# Substitutions in a nanobody designed against topoisomerase II

Target, from topoisomerase II of Gammaproteobacteria: MQELIIDVALPAERYLAWYRGSAQRVLMHSRDGRRVSLPAHHLRPFLSHDGVYGSFVMRFTDDGKLLSLERLDG

Starting nanobody (both chains numbered sequentially): QVQLVESGGGSVQAGGSLRLSCVASGDTSSVKEYGWFRQAPGKEREGVAALDTGGGSTYYADSVKGRFTVSLDNAKNTVYLQMNSLKPEDTALYYCAATRREIYLFGEPKSYAYWGQGTQVTVSA

Predicted complex (target, then binder):
Amino acid sequence: MQELIIDVALPAERYLAWYRGSAQRVLMHSRDGRRVSLPAHHLRPFLSHDGVYGSFVMRFTDDGKLLSLERLDG
Amino acid sequence: QVQLVESGGGSVQAGGSLRLSCVASGDTSSVKEYGWFRQAPGKEREGVAALDTGGGSTYYADSVKGRFTVSLDNAKNTVYLQMNSLKPEDTALYYCAATRREIYLFGEPKSYAYWGQGTQVTVSA
């Protein structure tokens, strides 16, 4: 199991492109300097009219399955 | 389940260009990303470039941005790495890699399950 804190700033125009592509992915940067790629649909619960913004704790298995994605408090 | 075969390596003088090819076969429809890695003697294997198969997005290591271009020909299941303005520090064994993982870390070899044999690129001063 791996855990990353990701800082997301995905503007609404990127959000529209996301809805048009069923296989769309986003590349996120973790605070420890790694680049993580995940399917964009995992961000859907956090979408607003401005896009997706905030910091999240991302947990996933060693074989690449998402376990949780939660907004970081504070 | 996915086989990858690289070609196109060789020797070139600094400032020259090479185009690497990677032919993918097997269950290629399940591949989420193709990546190019390289390893110079005495160094760790590093990610060079990658191409997402869904949206076609490309990613590059900072050391190669503006000089290398990754592309995919879906009809031929062939991934290309166009390397321009080559420098002696680009000398390495170049590997094609693929992943089917839903979540993966760009540039980290452990995120990729499928690898080619490698093709040598040598850049002379």

All structures and outcomes below were predicted by computer, and none was confirmed by experiment.

## D52F, R101G, E102G and Y104F

In the starting nanobody, the first baseline, D52 in the CDR2 loop formed a salt bridge with target R25. In CDR3, R101 hydrogen-bonded to the backbone of target D62, E102 to target R25 and H42, and Y104 to target R25 and S37.

The mutant ranked worse and was dropped. Backbone hydrogen bonds at binder positions 102 and 104 survived, but the salt bridge and the side-chain hydrogen bonds disappeared. Their combined loss may have mattered, although no single substitution could be blamed.

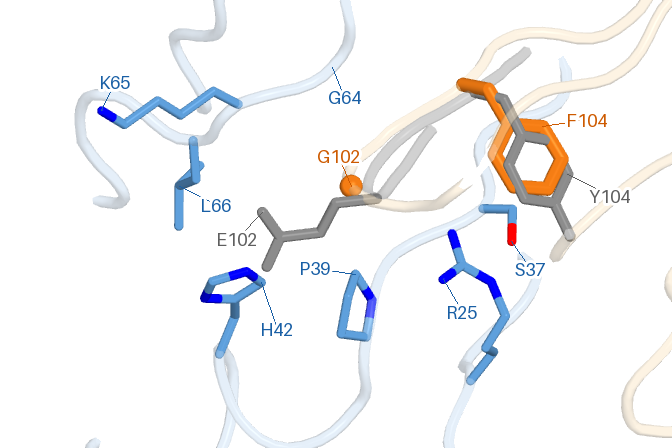
E102G and Y104F near target R25, S37 and H42, with old side chains gray, new ones orange and target residues blue. In every panel, a dashed line is a polar contact in that particular model; the text goes by what most predictions agree on, which may be fewer bonds.

## T53V, E102S, F106W and E108D

Binder E102 lay against target P39, F106 packed and paired backbones with target R35, and E108 grazed target R34. T53 had no lasting contact.

Computed binding went down. W106 preserved the R35 contacts, but S102 hardly reached the target. The pose shifted and binder I103 lost its packing against target L38 and F60, a plausible cause of the decline.

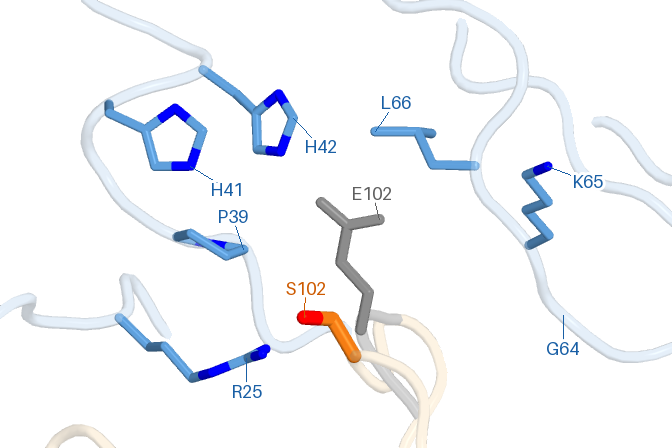
E102S beside target R25, P39 and H42.

## E102D, Y104F, L105F and E108L

These substitutions all fell in CDR3, where L105 rested on target R34 and V36, E108 brushed R34, and E102 and Y104 bonded to target H42 and S37, respectively.

This mutant ranked far worse, and no reliable complex was predicted. A shorter acid at 102 or a bulkier ring at 105 might have fitted poorly, but there were no contacts to check.

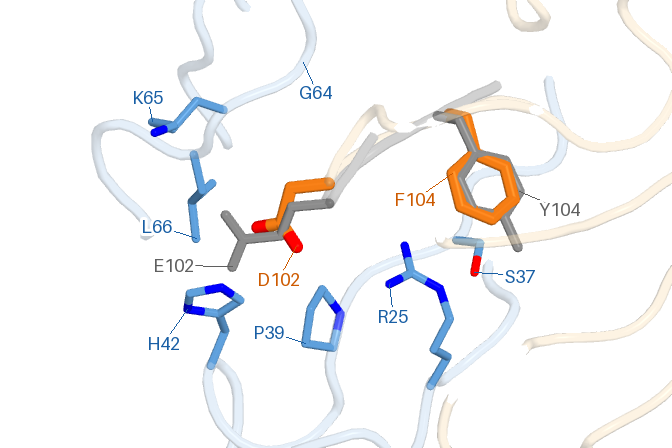
E102D and Y104F with target R25, S37 and H42.

## R101S, F106P, E108G and K110S

Binder R101 lay along the target's D62–G64 loop, and F106 shared a backbone hydrogen bond with target R35. E108 and K110 only skimmed target R34 and Q2.

Computed binding fell sharply, leaving the nanobody's placement uncertain. Proline lacks an amide hydrogen and restricts the backbone, so it may have disrupted pairing with the target strand.

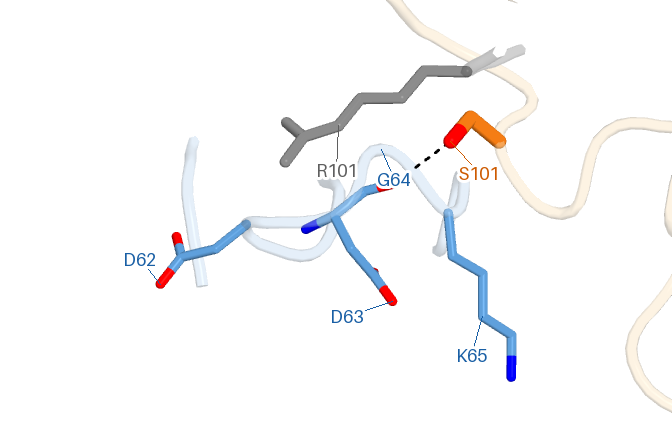
R101S next to target D62, D63 and G64.

## D52S, R101Y and L105H

The baseline paired D52 with target R25, R101 with the target's D62 loop, and L105 with target R34 and V36.

The result was a far worse rank and no dependable pose. Placing polar histidine against a valine was one possible cost, and removing charged side chains was another.

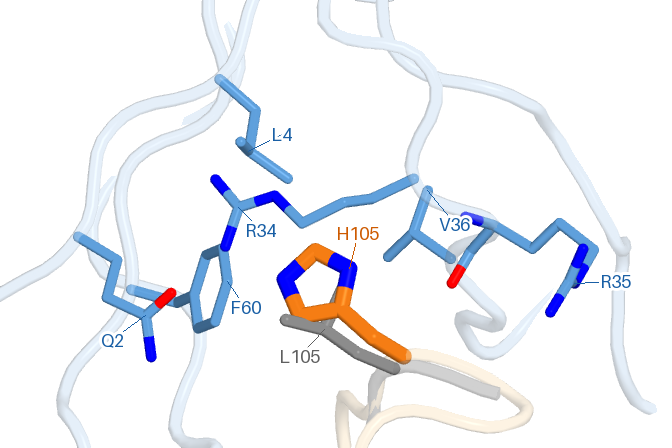
L105H among target R34, V36 and F60.

## Y59D, I103N and Y104G

Y59 in CDR2 touched target L27. Binder I103 occupied a hydrophobic pocket formed by target L38, M58, F60 and L66, while Y104 covered target R25 and S37.

Computed binding dropped steeply, and the prediction did not settle on a complex. Each substitution removed nonpolar surface, and asparagine was probably ill suited to the pocket.

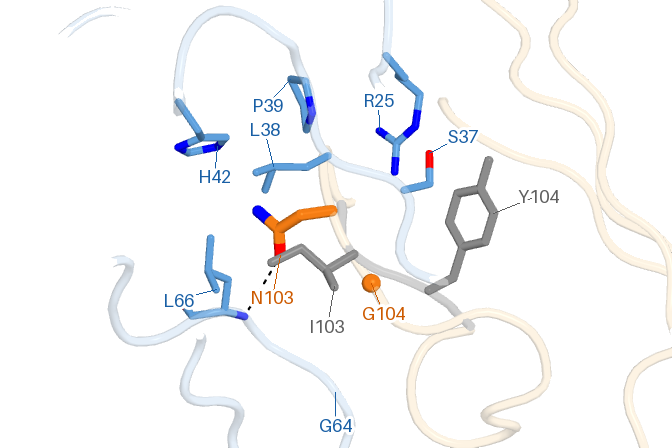
I103N and Y104G near target S37, L38 and L66.

## G55V, L105S and E108D

G55 in CDR2 lightly touched target A23 and Q24, as E108 did target R34. Binder L105 sat against target R34 and V36.

The combination ranked far worse, with no trustworthy pose. Small, polar serine probably could not replace the leucine's packing, though the other substitutions may have contributed.

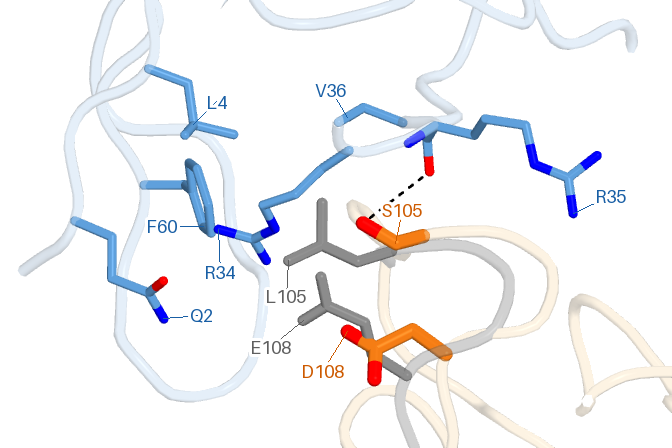
L105S and E108D with target R34, V36 and F60.

## G54R, G55K and I103T

Binder G54 and G55 bordered target A23, whereas I103 filled the pocket and bonded to the backbone of target G64.

A large fall in computed binding followed, and the binding mode was unresolved. Threonine may have underfilled the pocket, or the long cationic side chains may have been unwelcome near an arginine-rich surface.

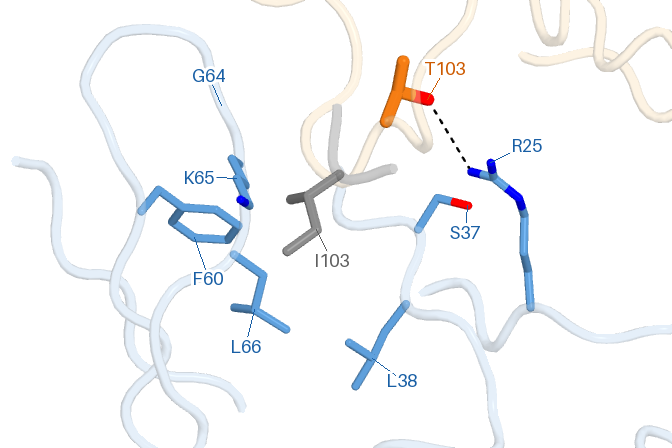
I103T among target L38, F60 and L66.

## R101K, F106L and K110R

These conservative substitutions affected R101 on the target's D62 loop, F106 on target R35, and K110 at the fringe near target Q2.

The mutant ranked worse. In a shifted pose, K101 formed a salt bridge with target D63 but lost the D62 bond, and L106 lay on target R35 and S37. R110 bonded to Q2 while approaching target R34. That like-charge encounter, or the lost bond from binder E102 to target H42, may have outweighed the gains.

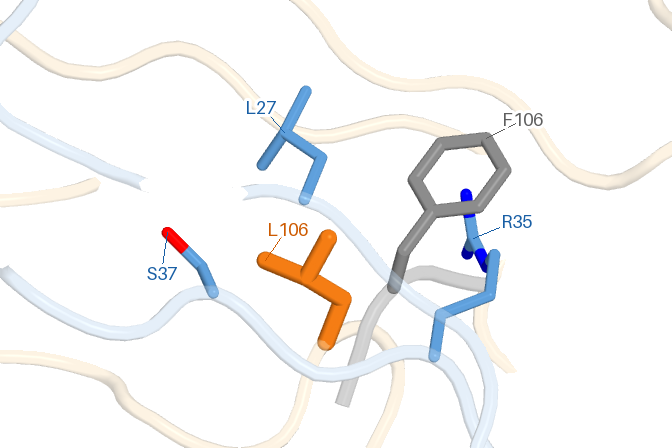
F106L beside target L27, R35 and S37.

## S57V, E102N, I103G and L105I

S57 in CDR2 had no stable partner. E102 contacted target P39 and H42, I103 the pocket, and L105 target R34 and V36.

Computed binding went far down, and the nanobody could not be placed reliably. Glycine at 103 would have left the pocket empty, a likely part of the explanation.

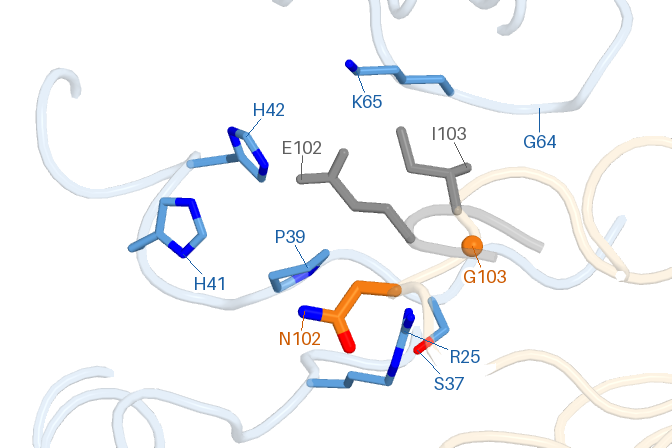
I103G and E102N near target P39, H42 and G64.

## G55A, E102L and Y104P

Binder G55 grazed target A23 and Q24, E102 bonded to target H42, and Y104 paired its backbone with target S37.

This set ranked far worse and yielded no credible complex. As at position 106, proline may have interrupted backbone pairing. The starting nanobody remained the baseline.

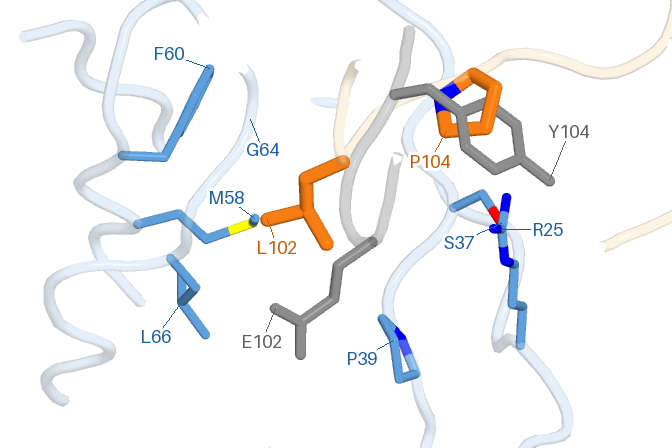
E102L and Y104P with target R25, S37 and P39.

## D52G, Y59W, Y104M and F106I

D52 held the salt bridge to target R25. The aromatic residues Y59, Y104 and F106 lay on target L27, S37 and R35, respectively, with Y104 also engaging R25.

Computed binding went up, and this mutant became the baseline. W59 packed against R35, while M104 and I106 kept their backbone pairing and both touched S37. I106 added a backbone hydrogen bond to R35, and binder E102 bonded to the backbone of target L66. Together these gains apparently offset the losses, which included the R25 contacts at binder positions 52 and 104.

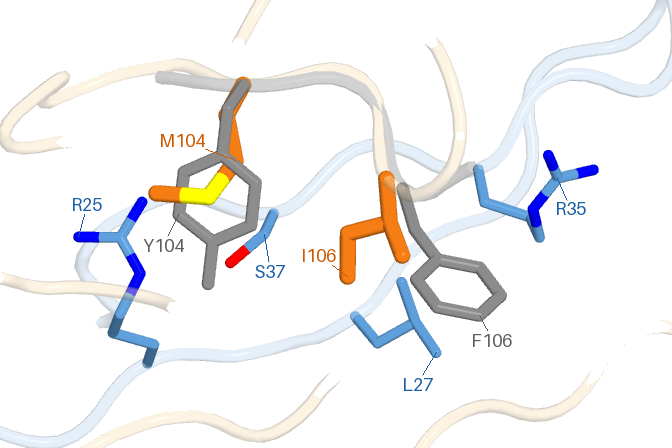
Y104M and F106I along target R25, R35 and S37.

## G54L, I103L, M104Y and L105P

In the new baseline, G54 skirted target S22 and A23, I103 held the pocket, M104 paired with target S37, and L105 touched target V36 and F60.

The mutant ranked far worse, without a reliable pose. Tyrosine had already been accommodated at 104, so suspicion fell more on the proline within the paired segment or the altered branching at 103.

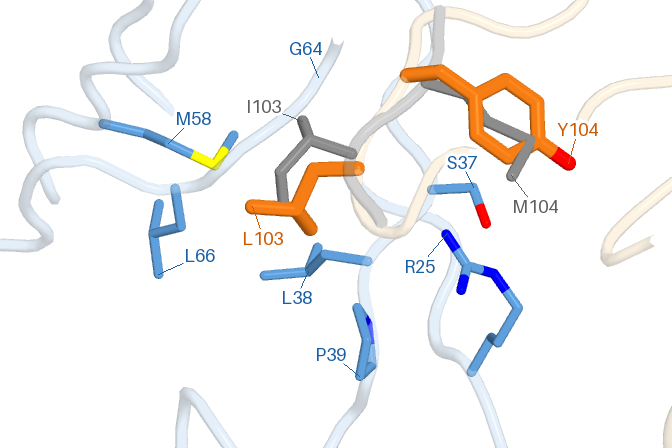
I103L and M104Y, overlaid on the earlier design's pose, near target S37, L38 and L66.

## G54P, W59Y and I106W

Binder G54 was barely in reach of target S22 and A23. W59 rested on target R35, and I106 bonded to R35 while touching target S37.

Computed binding decreased. P54 packed against A23, Y59 switched to target L27, and W106 spanned L27 and R35. Binder E33 also gained a salt bridge with target R25, so the contacts did not clearly explain the decline.

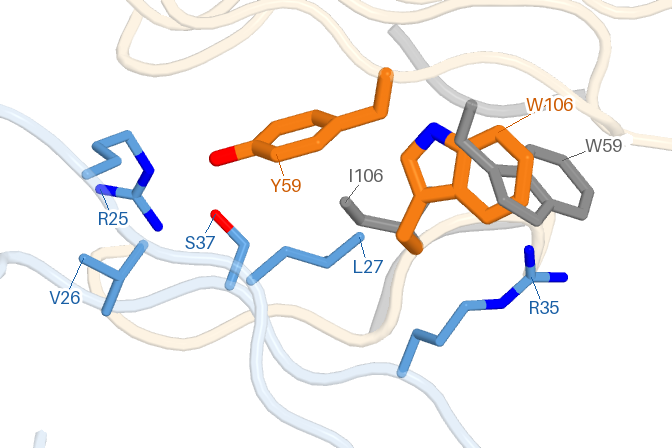
I106W and W59Y beside target L27, R35 and S37.

## W59R, E102Y and G107Y

Binder W59 and, marginally, G107 touched target R35. E102 sat among target R25, P39, H42 and L66.

The rank was far worse and the pose uncertain. Arginine at 59 could have repelled R35, and either tyrosine could have crowded the interface.

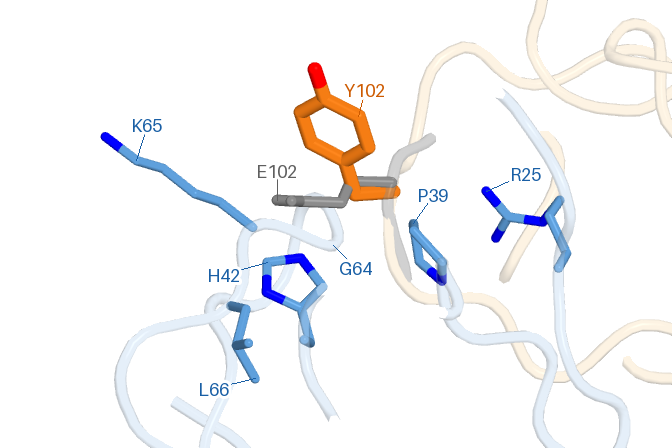
E102Y among target R25, P39, H42 and L66.

## E102G, M104Y and I106V

The E102 side chain hydrogen-bonded to target H42 and the backbone of target L66. M104 and I106 ran along target S37 and R35.

This mutant ranked better and was carried forward as the baseline. G102 retained only the backbone bond to target R25, and V106 kept its bonds to R35. The restored Y104 packed against R25 and added a hydrogen bond to S37, while binder L105 and E108 settled against target R34. The glutamate at 102 was thus dispensable here, perhaps because the new contacts compensated.

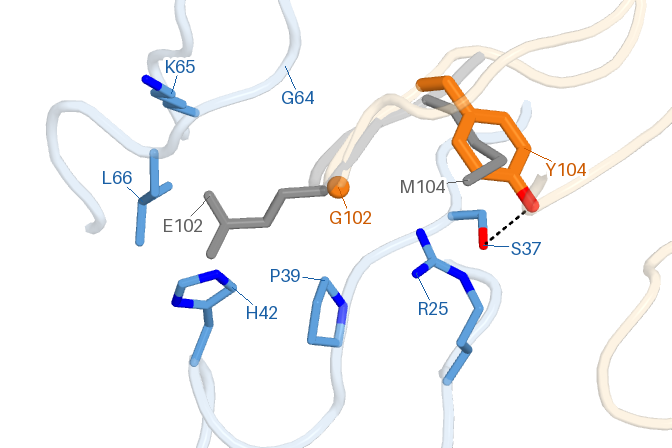
E102G and M104Y near target R25, S37 and H42.

## G102L, I103F, Y104L and K110N

Binder G102 bonded to target R25, I103 contacted target L38, F60 and L66, and Y104 engaged target R25 and S37. K110 glanced off target Q2.

Computed binding went down greatly, although a pose was still predicted. F103 reached target M58 but lost F60, and L104 gave up the R25 packing and the side-chain bond to S37. A poorer pocket fit and the missing tyrosine may both have contributed.

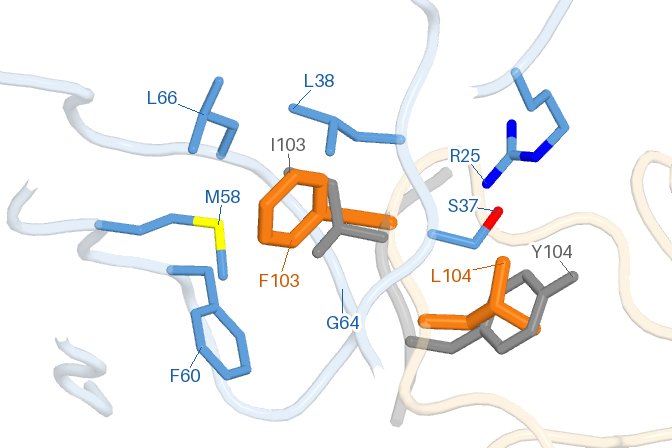
I103F and Y104L with target S37, L38, M58 and F60.

## G52E, V106Q and K110V

G52 had no persistent contact, V106 bonded to target R35 through its backbone, and K110 scarcely met target Q2.

Computed binding rose, and the substitutions were kept. E52 restored a salt bridge with target R25, Q106 reached target L27 while preserving the R35 bonds, and V110 made no steady contact. Adding an acid and removing a lysine probably suited this arginine-rich surface, though their effects were not separated.

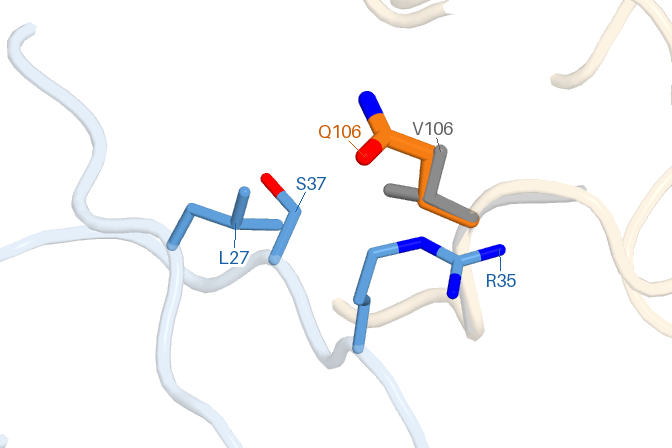
V106Q beside target L27, R35 and S37.

## D52E, Y59W, E102G, F106Q and K110V combined

The best design overall carried these net substitutions: QVQLVESGGGSVQAGGSLRLSCVASGDTSSVKEYGWFRQAPGKEREGVAALETGGGSTWYADSVKGRFTVSLDNAKNTVYLQMNSLKPEDTALYYCAATRRGIYLQGEPVSYAYWGQGTQVTVSA

It ranked far better than the starting nanobody. Its interface was predicted with confidence and included a salt bridge between binder E108 and target R34.

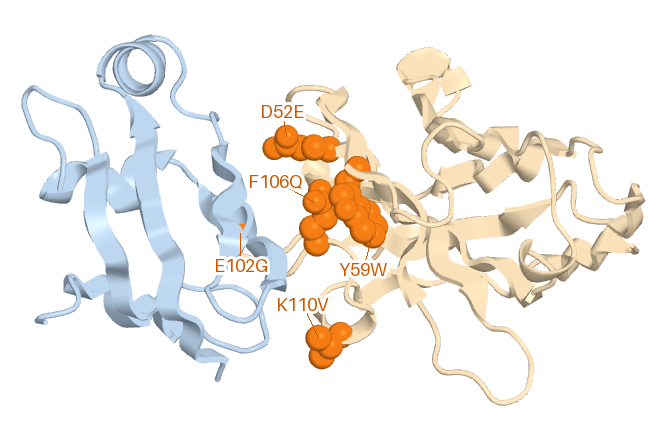
The whole final complex, with the target pale blue, the binder pale orange and side chains that differ from the start as orange spheres.

## What the predictions favored

The predictions favored a CDR3 that paired its backbone with target G64, S37 and R35 through binder positions 103, 104 and 106. Aliphatic side chains appeared to anchor it, with I103 in the pocket of target L38, F60 and L66, and L105 against target V36 and F60. Every mutant that altered either residue ranked far worse, although each also carried other substitutions.

Tyrosine at 104 supplied both packing and hydrogen bonding, with methionine also tolerated. The best design used R101 to reach the target's D62 loop and needed only the backbone at 102. Isoleucine, valine and glutamine at 106 each appeared in improved mutants, whereas tryptophan and leucine did not. Around this core, binder E52 and E108 offered acids to target R25 and R34, and W59 offered a broad ring to target R35.

With the same caution about combined substitutions, the predictions disfavored proline at binder positions 104 to 106, smaller, polar or reshaped side chains at 103 and 105, bulky residues at 102, and charged residues at 59.